Point mutations in a nanobody against a FeoA-like protein

The target was ferrous iron transporter FeoA-like domain-containing protein.

Target sequence: MKKGIKKLSSLATGKSAVIIEFEKDDLHIKLMEMGCVPGETVKIEKIAPLGDPISIMVAGYNLSLRKTEADHIWVEEI

Starting nanobody, numbered sequentially rather than by an antibody scheme: EVQLVESGGRLVRTGGSLRLSCAASGFTLPPKIYGWFRQAPGKEREVVAAIIVRTGVAWHADSVKGRFTISRDNAKNTVYLQMNSLKPEDTAVYYCAALTVNPALNSNTMYWGQGTQVTVSS

This is the structural model for those sequences.
Amino acid sequence: MKKGIKKLSSLATGKSAVIIEFEKDDLHIKLMEMGCVPGETVKIEKIAPLGDPISIMVAGYNLSLRKTEADHIWVEEI
Amino acid sequence: EVQLVESGGRLVRTGGSLRLSCAASGFTLPPKIYGWFRQAPGKEREVVAAIIVRTGVAWHADSVKGRFTISRDNAKNTVYLQMNSLKPEDTAVYYCAALTVNPALNSNTMYWGQGTQVTVSS
Repeated sequence: MKKGIKKLSSLATGKSAVIIEFEKDDLHIKLMEMGCVPGETVKIEKIAPLGDPISIMVAGYNLSLRKTEADHIWVEEI
Repeated sequence: EVQLVESGGRLVRTGGSLRLSCAASGFTLPPKIYGWFRQAPGKEREVVAAIIVRTGVAWHADSVKGRFTISRDNAKNTVYLQMNSLKPEDTAVYYCAALTVNPALNSNTMYWGQGTQVTVSS
């Protein structure tokens, strides 16, 4: 059975997870400069009605992600 | 005044080892994450490693995994990059970086050091 690794974009509002890895190298630098590094905890704060953008709490502040960015971030739900 | 001061960059031979240090001072908001970045001539800056201050969890880029190790001395506000099995491709200016968060303003700031040159000869 796979551990509960899933896309960040698939988490429901209010759920928390640990960032495991990114699918695309291009995302690494920008996301890391915003505090999204593997091992960090994220919490889904709000998902807009069309599923984009997704507001998360990470590193002590709120960050808005496009669904296309969140689709490429793998997390483990806690 | 916030300062990040890198040291330890120098010329080394392929296969050699080098330890970079970054002394952090002057922060009113304690950093949440420290990182090492590098930039080679004619290339875009890339992230090499990061460490989460609260948990001590470290991450390393695939290109350096198993060769480089980021660490932090809790007592000294100093971040290190241990670089082993160096290759000519590791030649770059290495920058220490620190991320702070201001929850009241819902903002983040990345601070950068001046950089230290690492050159790996054949």

All structures and verdicts here came from computed predictions, not measurements.

The first design carried L99T in CDR3, which was predicted to worsen binding greatly. Leu99 had only brushed target Glu33, Met34 and Gly35, yet with threonine the nanobody could not be placed reliably. Those faint contacts hardly explained such a drop, but a shorter, beta-branched side chain may have supported the loop poorly. The starting sequence remained the parent.

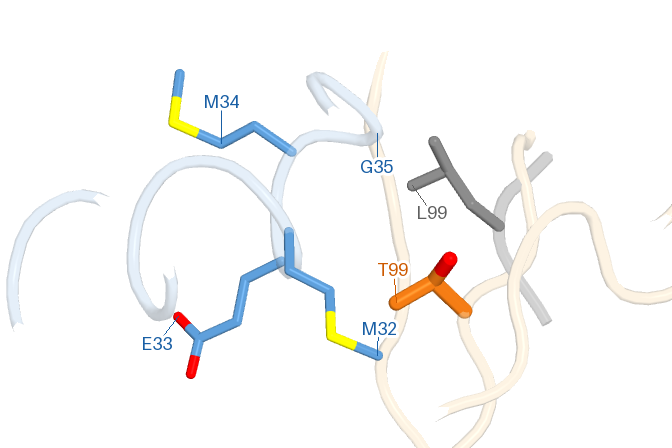
L99T beside target Met32, Glu33, Met34 and Gly35, with the old side chain gray, the new one orange and target residues blue. Only one of the repeated predictions is pictured each time, with dashes for its possible hydrogen bonds; only those that persist from model to model count as bonds in the text.

Next came A104E in CDR3, and the computed verdict was a gain. Neither alanine nor glutamate kept up any contact with the target, so the interface offered no direct explanation. This design became the parent.

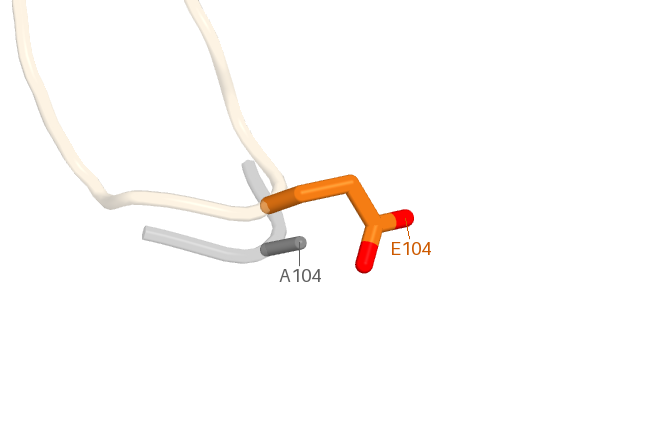
A104E, with no target residue near enough to draw.

For predicted binding, V101L in CDR3 was severely detrimental. Val101 had rested against target Ala59 and Tyr61, whereas the leucine design gave no trustworthy complex. Both side chains are hydrophobic, which suggested that size or shape mattered here. Valine stayed.

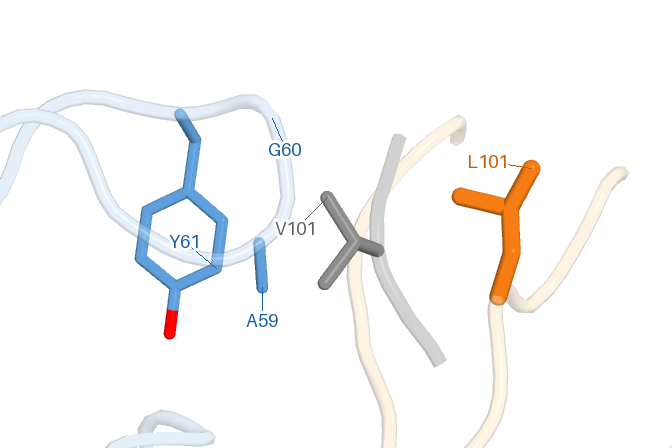
V101L with target Ala59, Gly60 and Tyr61.

Against the parent, I33V in CDR1 was modelled as far worse and was dropped. Ile33 had lain against target Gly35 and Val37, and removing one methyl group left the binding arrangement uncertain. Glycine has no side chain to meet a partner halfway, so isoleucine's extra reach may have been needed.

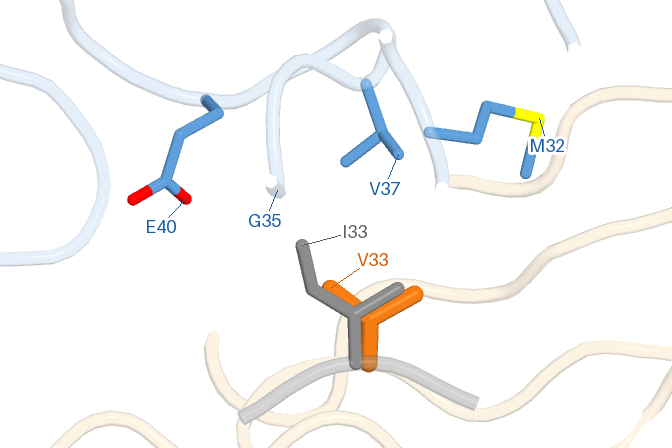
I33V with target Met32, Gly35, Val37 and Glu40.

With R54D in CDR2, the nanobody was expected to bind more tightly than the parent. The mutation swapped a positive charge for a negative one, but neither residue consistently touched the target, leaving the gain unexplained by contacts. Asp54 joined Glu104 in the new parent.

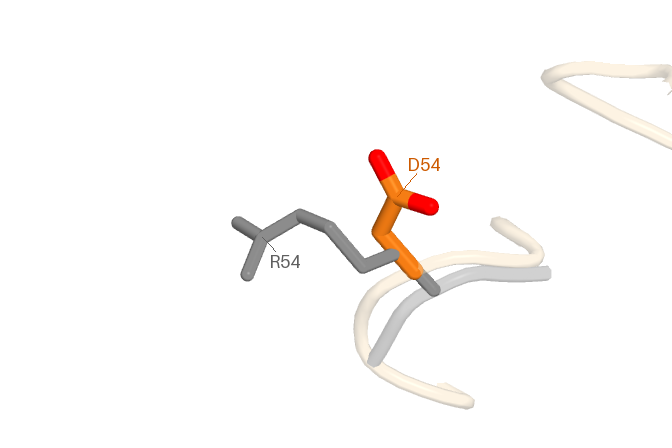
R54D, with no target residue within drawing range.

The following design carried K32L in CDR1, which weakened predicted binding. Lys32 had grazed target Ala59. Leucine settled against that alanine, but the nanobody's Val101 lost its own contact with it. The new packing may have displaced a more useful interaction, and lysine was kept.

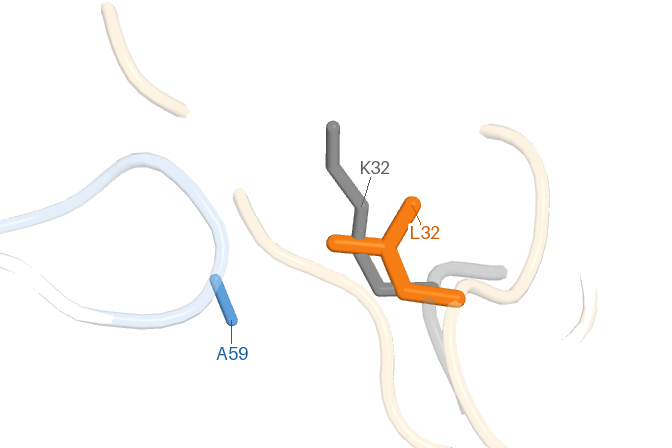
K32L beside target Ala59.

For N108P in CDR3, the computed verdict was a gain. Asn108 had hydrogen-bonded to the backbone of target Glu33 and leaned on target Tyr61. Proline gave up the hydrogen bond but kept the tyrosine contact. Its ring restricts the backbone and sits well against aromatic rings, which may have more than repaid the loss. Pro108 was carried forward.

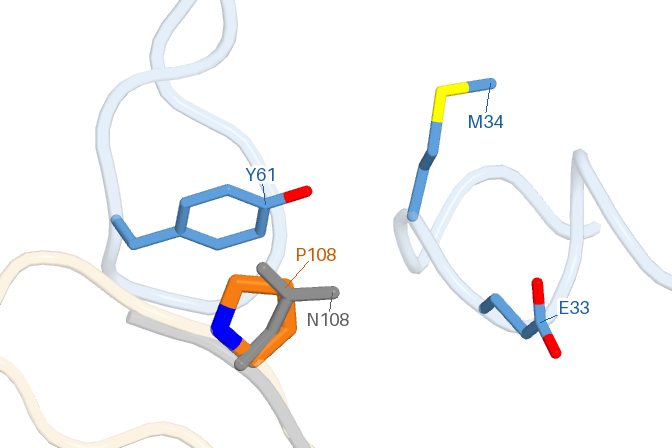
N108P with target Glu33, Met34 and Tyr61.

For modelled binding, P108Y at the same position was strongly detrimental and was discarded. Tyrosine still met target Tyr61 and also reached Met34, but contacts shifted elsewhere. The nanobody's Phe37 moved from target Met32 to Glu33, and its Val47 and Trp59 both left target Leu27. Val47 picked up target Met32, while nanobody Arg45 met target Ile29. The bulky ring seemed to have nudged the whole binder into a poorer fit.

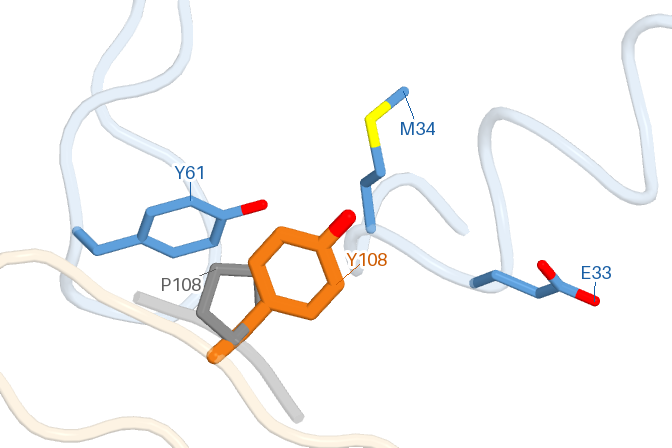
P108Y with target Glu33, Met34 and Tyr61.

Compared with the parent, P108G was predicted to be worse. Glycine only skimmed target Tyr61. Nanobody Phe37 again lost target Met32, Arg45 gained target Ile29, and both Val47 and Trp59 traded target Leu27 for Met32. Similar shifts with a larger and a smaller residue suggested that proline's compact, rigid ring helped seat the nanobody, and proline stayed.

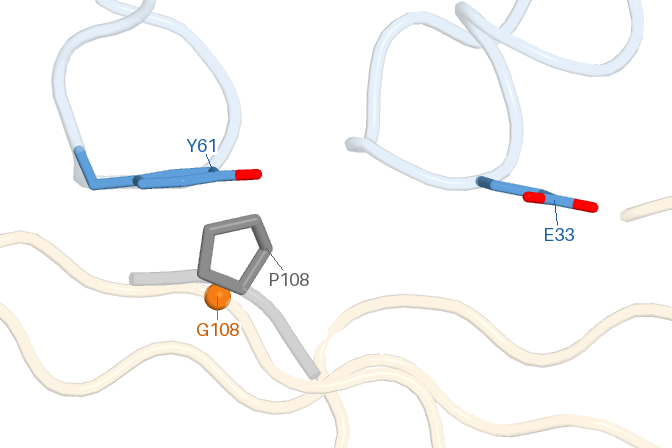
P108G with target Glu33 and Tyr61.

With Y34F in CDR1, expected binding was on par with the parent. Tyr34 had made glancing contact with target Met32, and phenylalanine made no lasting contact. The hydroxyl apparently contributed little, and the parent was retained.

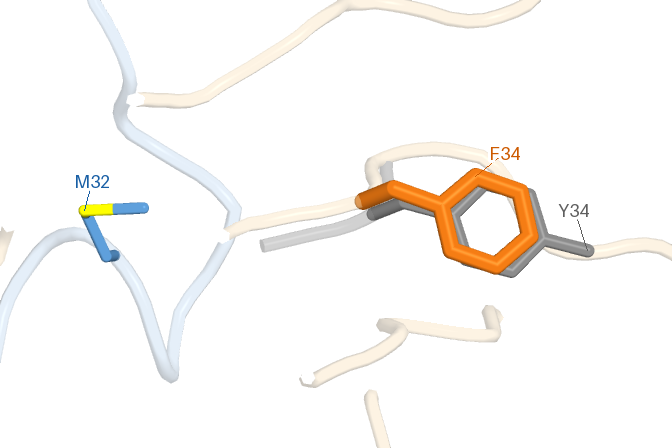
Y34F beside target Met32.

Another design carried L99V in CDR3, which worsened modelled binding and was rejected. In this parent Leu99 lay against target Glu33, whereas valine met Met32. Nanobody Ile33 lost target Glu40, and Val47 and Trp59 lost target Leu27. Nanobody Ala50 and Trp59 gained target Val37 and His28 respectively, while its Glu46 came near target Asp25, a potentially repulsive pairing. With valine and threonine both faring badly, the likelier problem was their short, beta-branched shape rather than polarity alone.

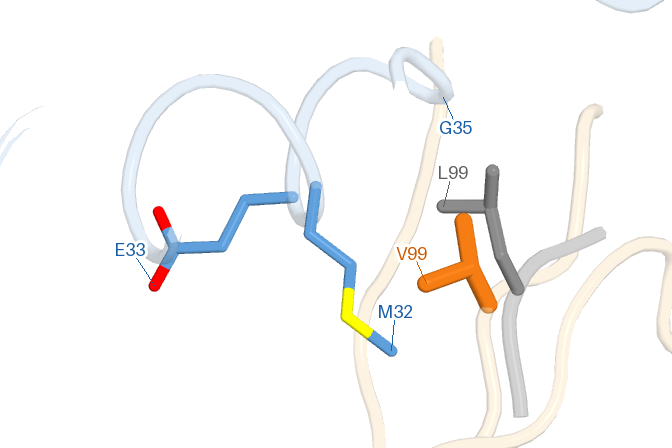
L99V with target Met32, Glu33 and Gly35.

Next was V57K in CDR2, and the predicted verdict was neutral. Val57 had lightly touched target Pro38 and Gly39, and lysine made fuller contact with Gly39. That contact seemed to add little, and the mutation was not kept.

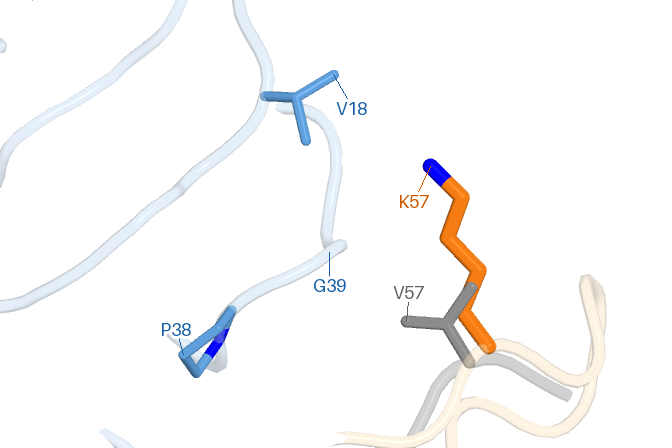
V57K with target Val18, Pro38 and Gly39.

For computed binding, A97M in CDR3 was neutral. Despite its length, methionine only grazed target Met32, as alanine had. Nanobody Val47 gained contact with that target residue while Ile33 lost target Glu40, changes that may have cancelled out. Alanine stayed.

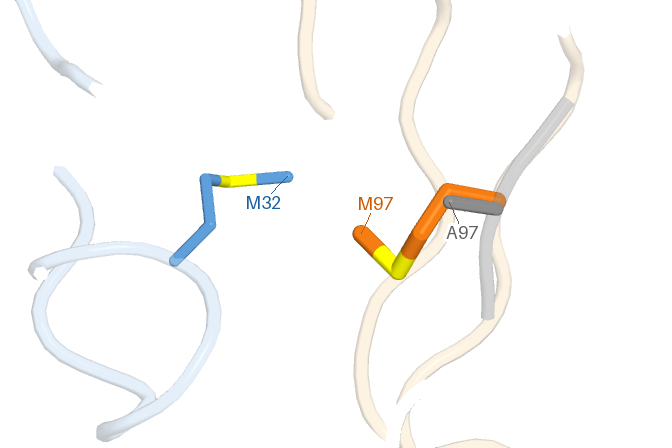
A97M beside target Met32.

Set against the parent, L105A in CDR3 was modelled as equivalent and was not adopted. Neither residue engaged the target steadily, so trimming the leucine apparently removed nothing the interface relied on.

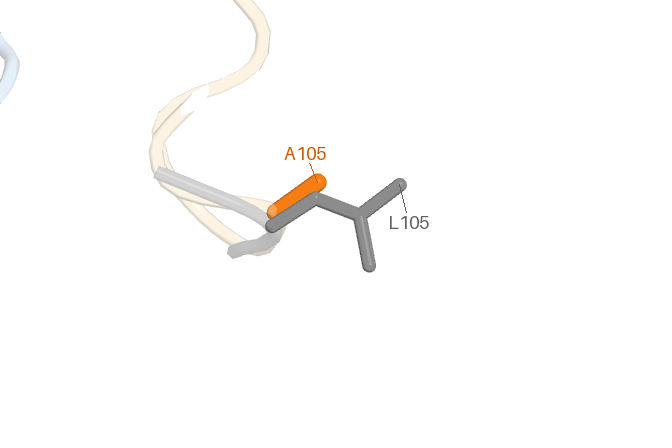
L105A, with no target residue close enough to show.

With A97V in CDR3, the nanobody was expected to bind about as well as the parent. Valine brushed target Met32 just as alanine had, and nanobody Ile33 and Ala50 also closed in on that methionine. The added contacts brought no evident benefit, and the parent stood.

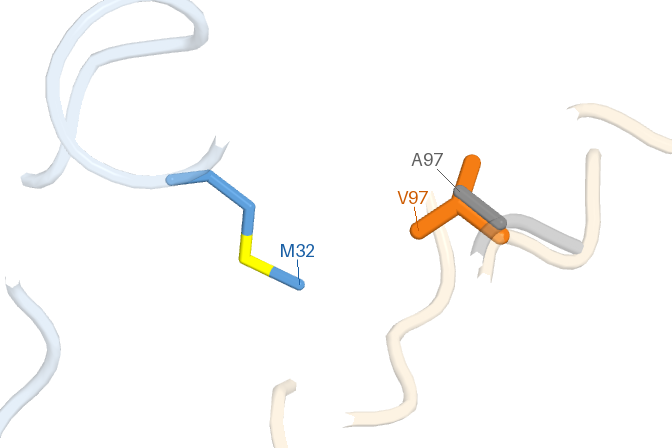
A97V beside target Met32.

The next design carried N106F in CDR3, which was predicted to weaken binding. Asn106 had nestled against target Tyr61 and Asn62 and hydrogen-bonded to the Asn62 backbone. Phenylalanine kept only Tyr61, while nanobody Ala50 gained target Met32. A phenyl ring cannot replace an amide as a partner for a strand's backbone, which probably accounted for the loss. Asparagine was retained.

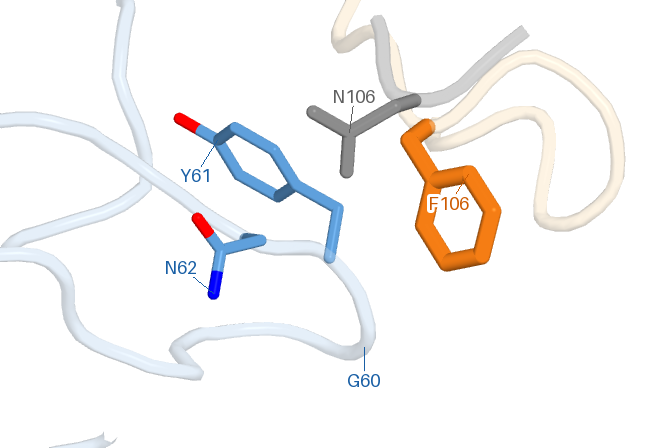
N106F with target Gly60, Tyr61 and Asn62.

For E104V in CDR3, the computed verdict was neutral, so glutamate stayed. Neither side chain held a contact with the target. Since uncharged valine did about as well, the earlier gain over alanine was unlikely to reflect a specific need for negative charge.

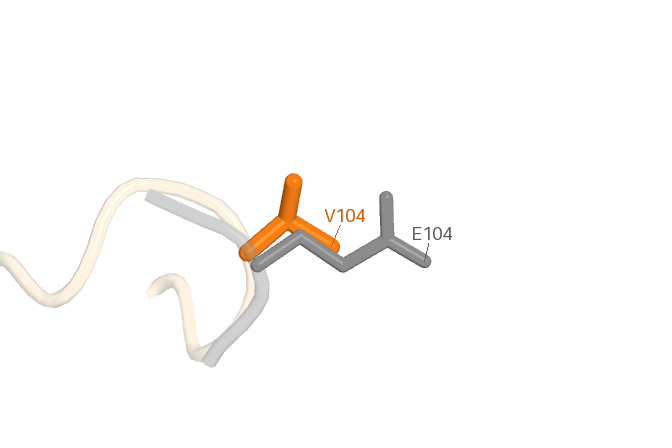
E104V, with no target residue near enough to appear.

The best design overall combined R54D, A104E and N108P. It was predicted to be far better than the starting nanobody, and its interface was modelled with confidence.

Final sequence: EVQLVESGGRLVRTGGSLRLSCAASGFTLPPKIYGWFRQAPGKEREVVAAIIVDTGVAWHADSVKGRFTISRDNAKNTVYLQMNSLKPEDTAVYYCAALTVNPELNSPTMYWGQGTQVTVSS

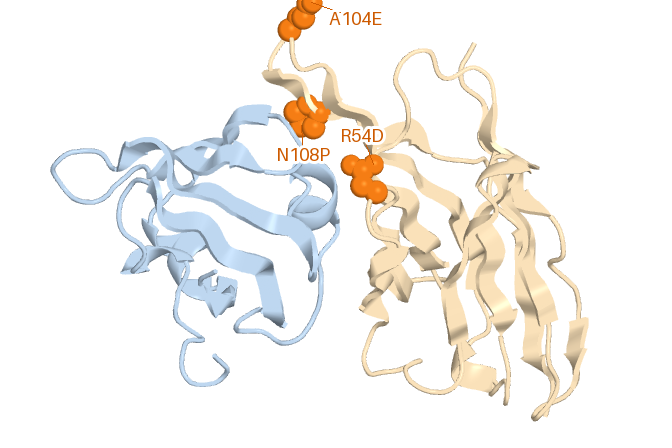
The whole final complex, with the target pale blue, the nanobody pale orange and side chains that differ from the start as orange spheres.

Overall, the predictions favored a closely fitted, mostly hydrophobic binding surface. Around target Tyr61, they preferred compact valine at nanobody position 101, rigid proline at 108, and asparagine at 106 to hydrogen-bond with the backbone of target Asn62. They also favored the full reach of nanobody Leu99 against target Glu33, and of nanobody Ile33 against target Gly35, Val37 and Glu40.

The remaining packing came from nanobody residues that were never mutated, so their preferences went untested. Phe37, Met110 and Trp112 together covered the target's helical Ile29, Met32 and Glu33. Val47 and Trp59 met target Leu27, Trp59 also reached target Pro38, and Ile52 lay across target Val37, Gly39 and Glu40. Nanobody Asp62 sat near target Asp26, a possible repulsion that was also left unexplored.

The predictions argued against shortening the nanobody's Ile33 or Leu99, enlarging Val101, replacing Pro108 with something bulky or flexible, trading the Asn106 amide for an aromatic ring, or putting leucine at 32. Nanobody positions 34, 57, 97 and 105 tolerated the mutations tried without benefiting. Away from direct contact, the predictions favored aspartate over arginine at 54 and glutamate over alanine at 104, where valine served about equally well.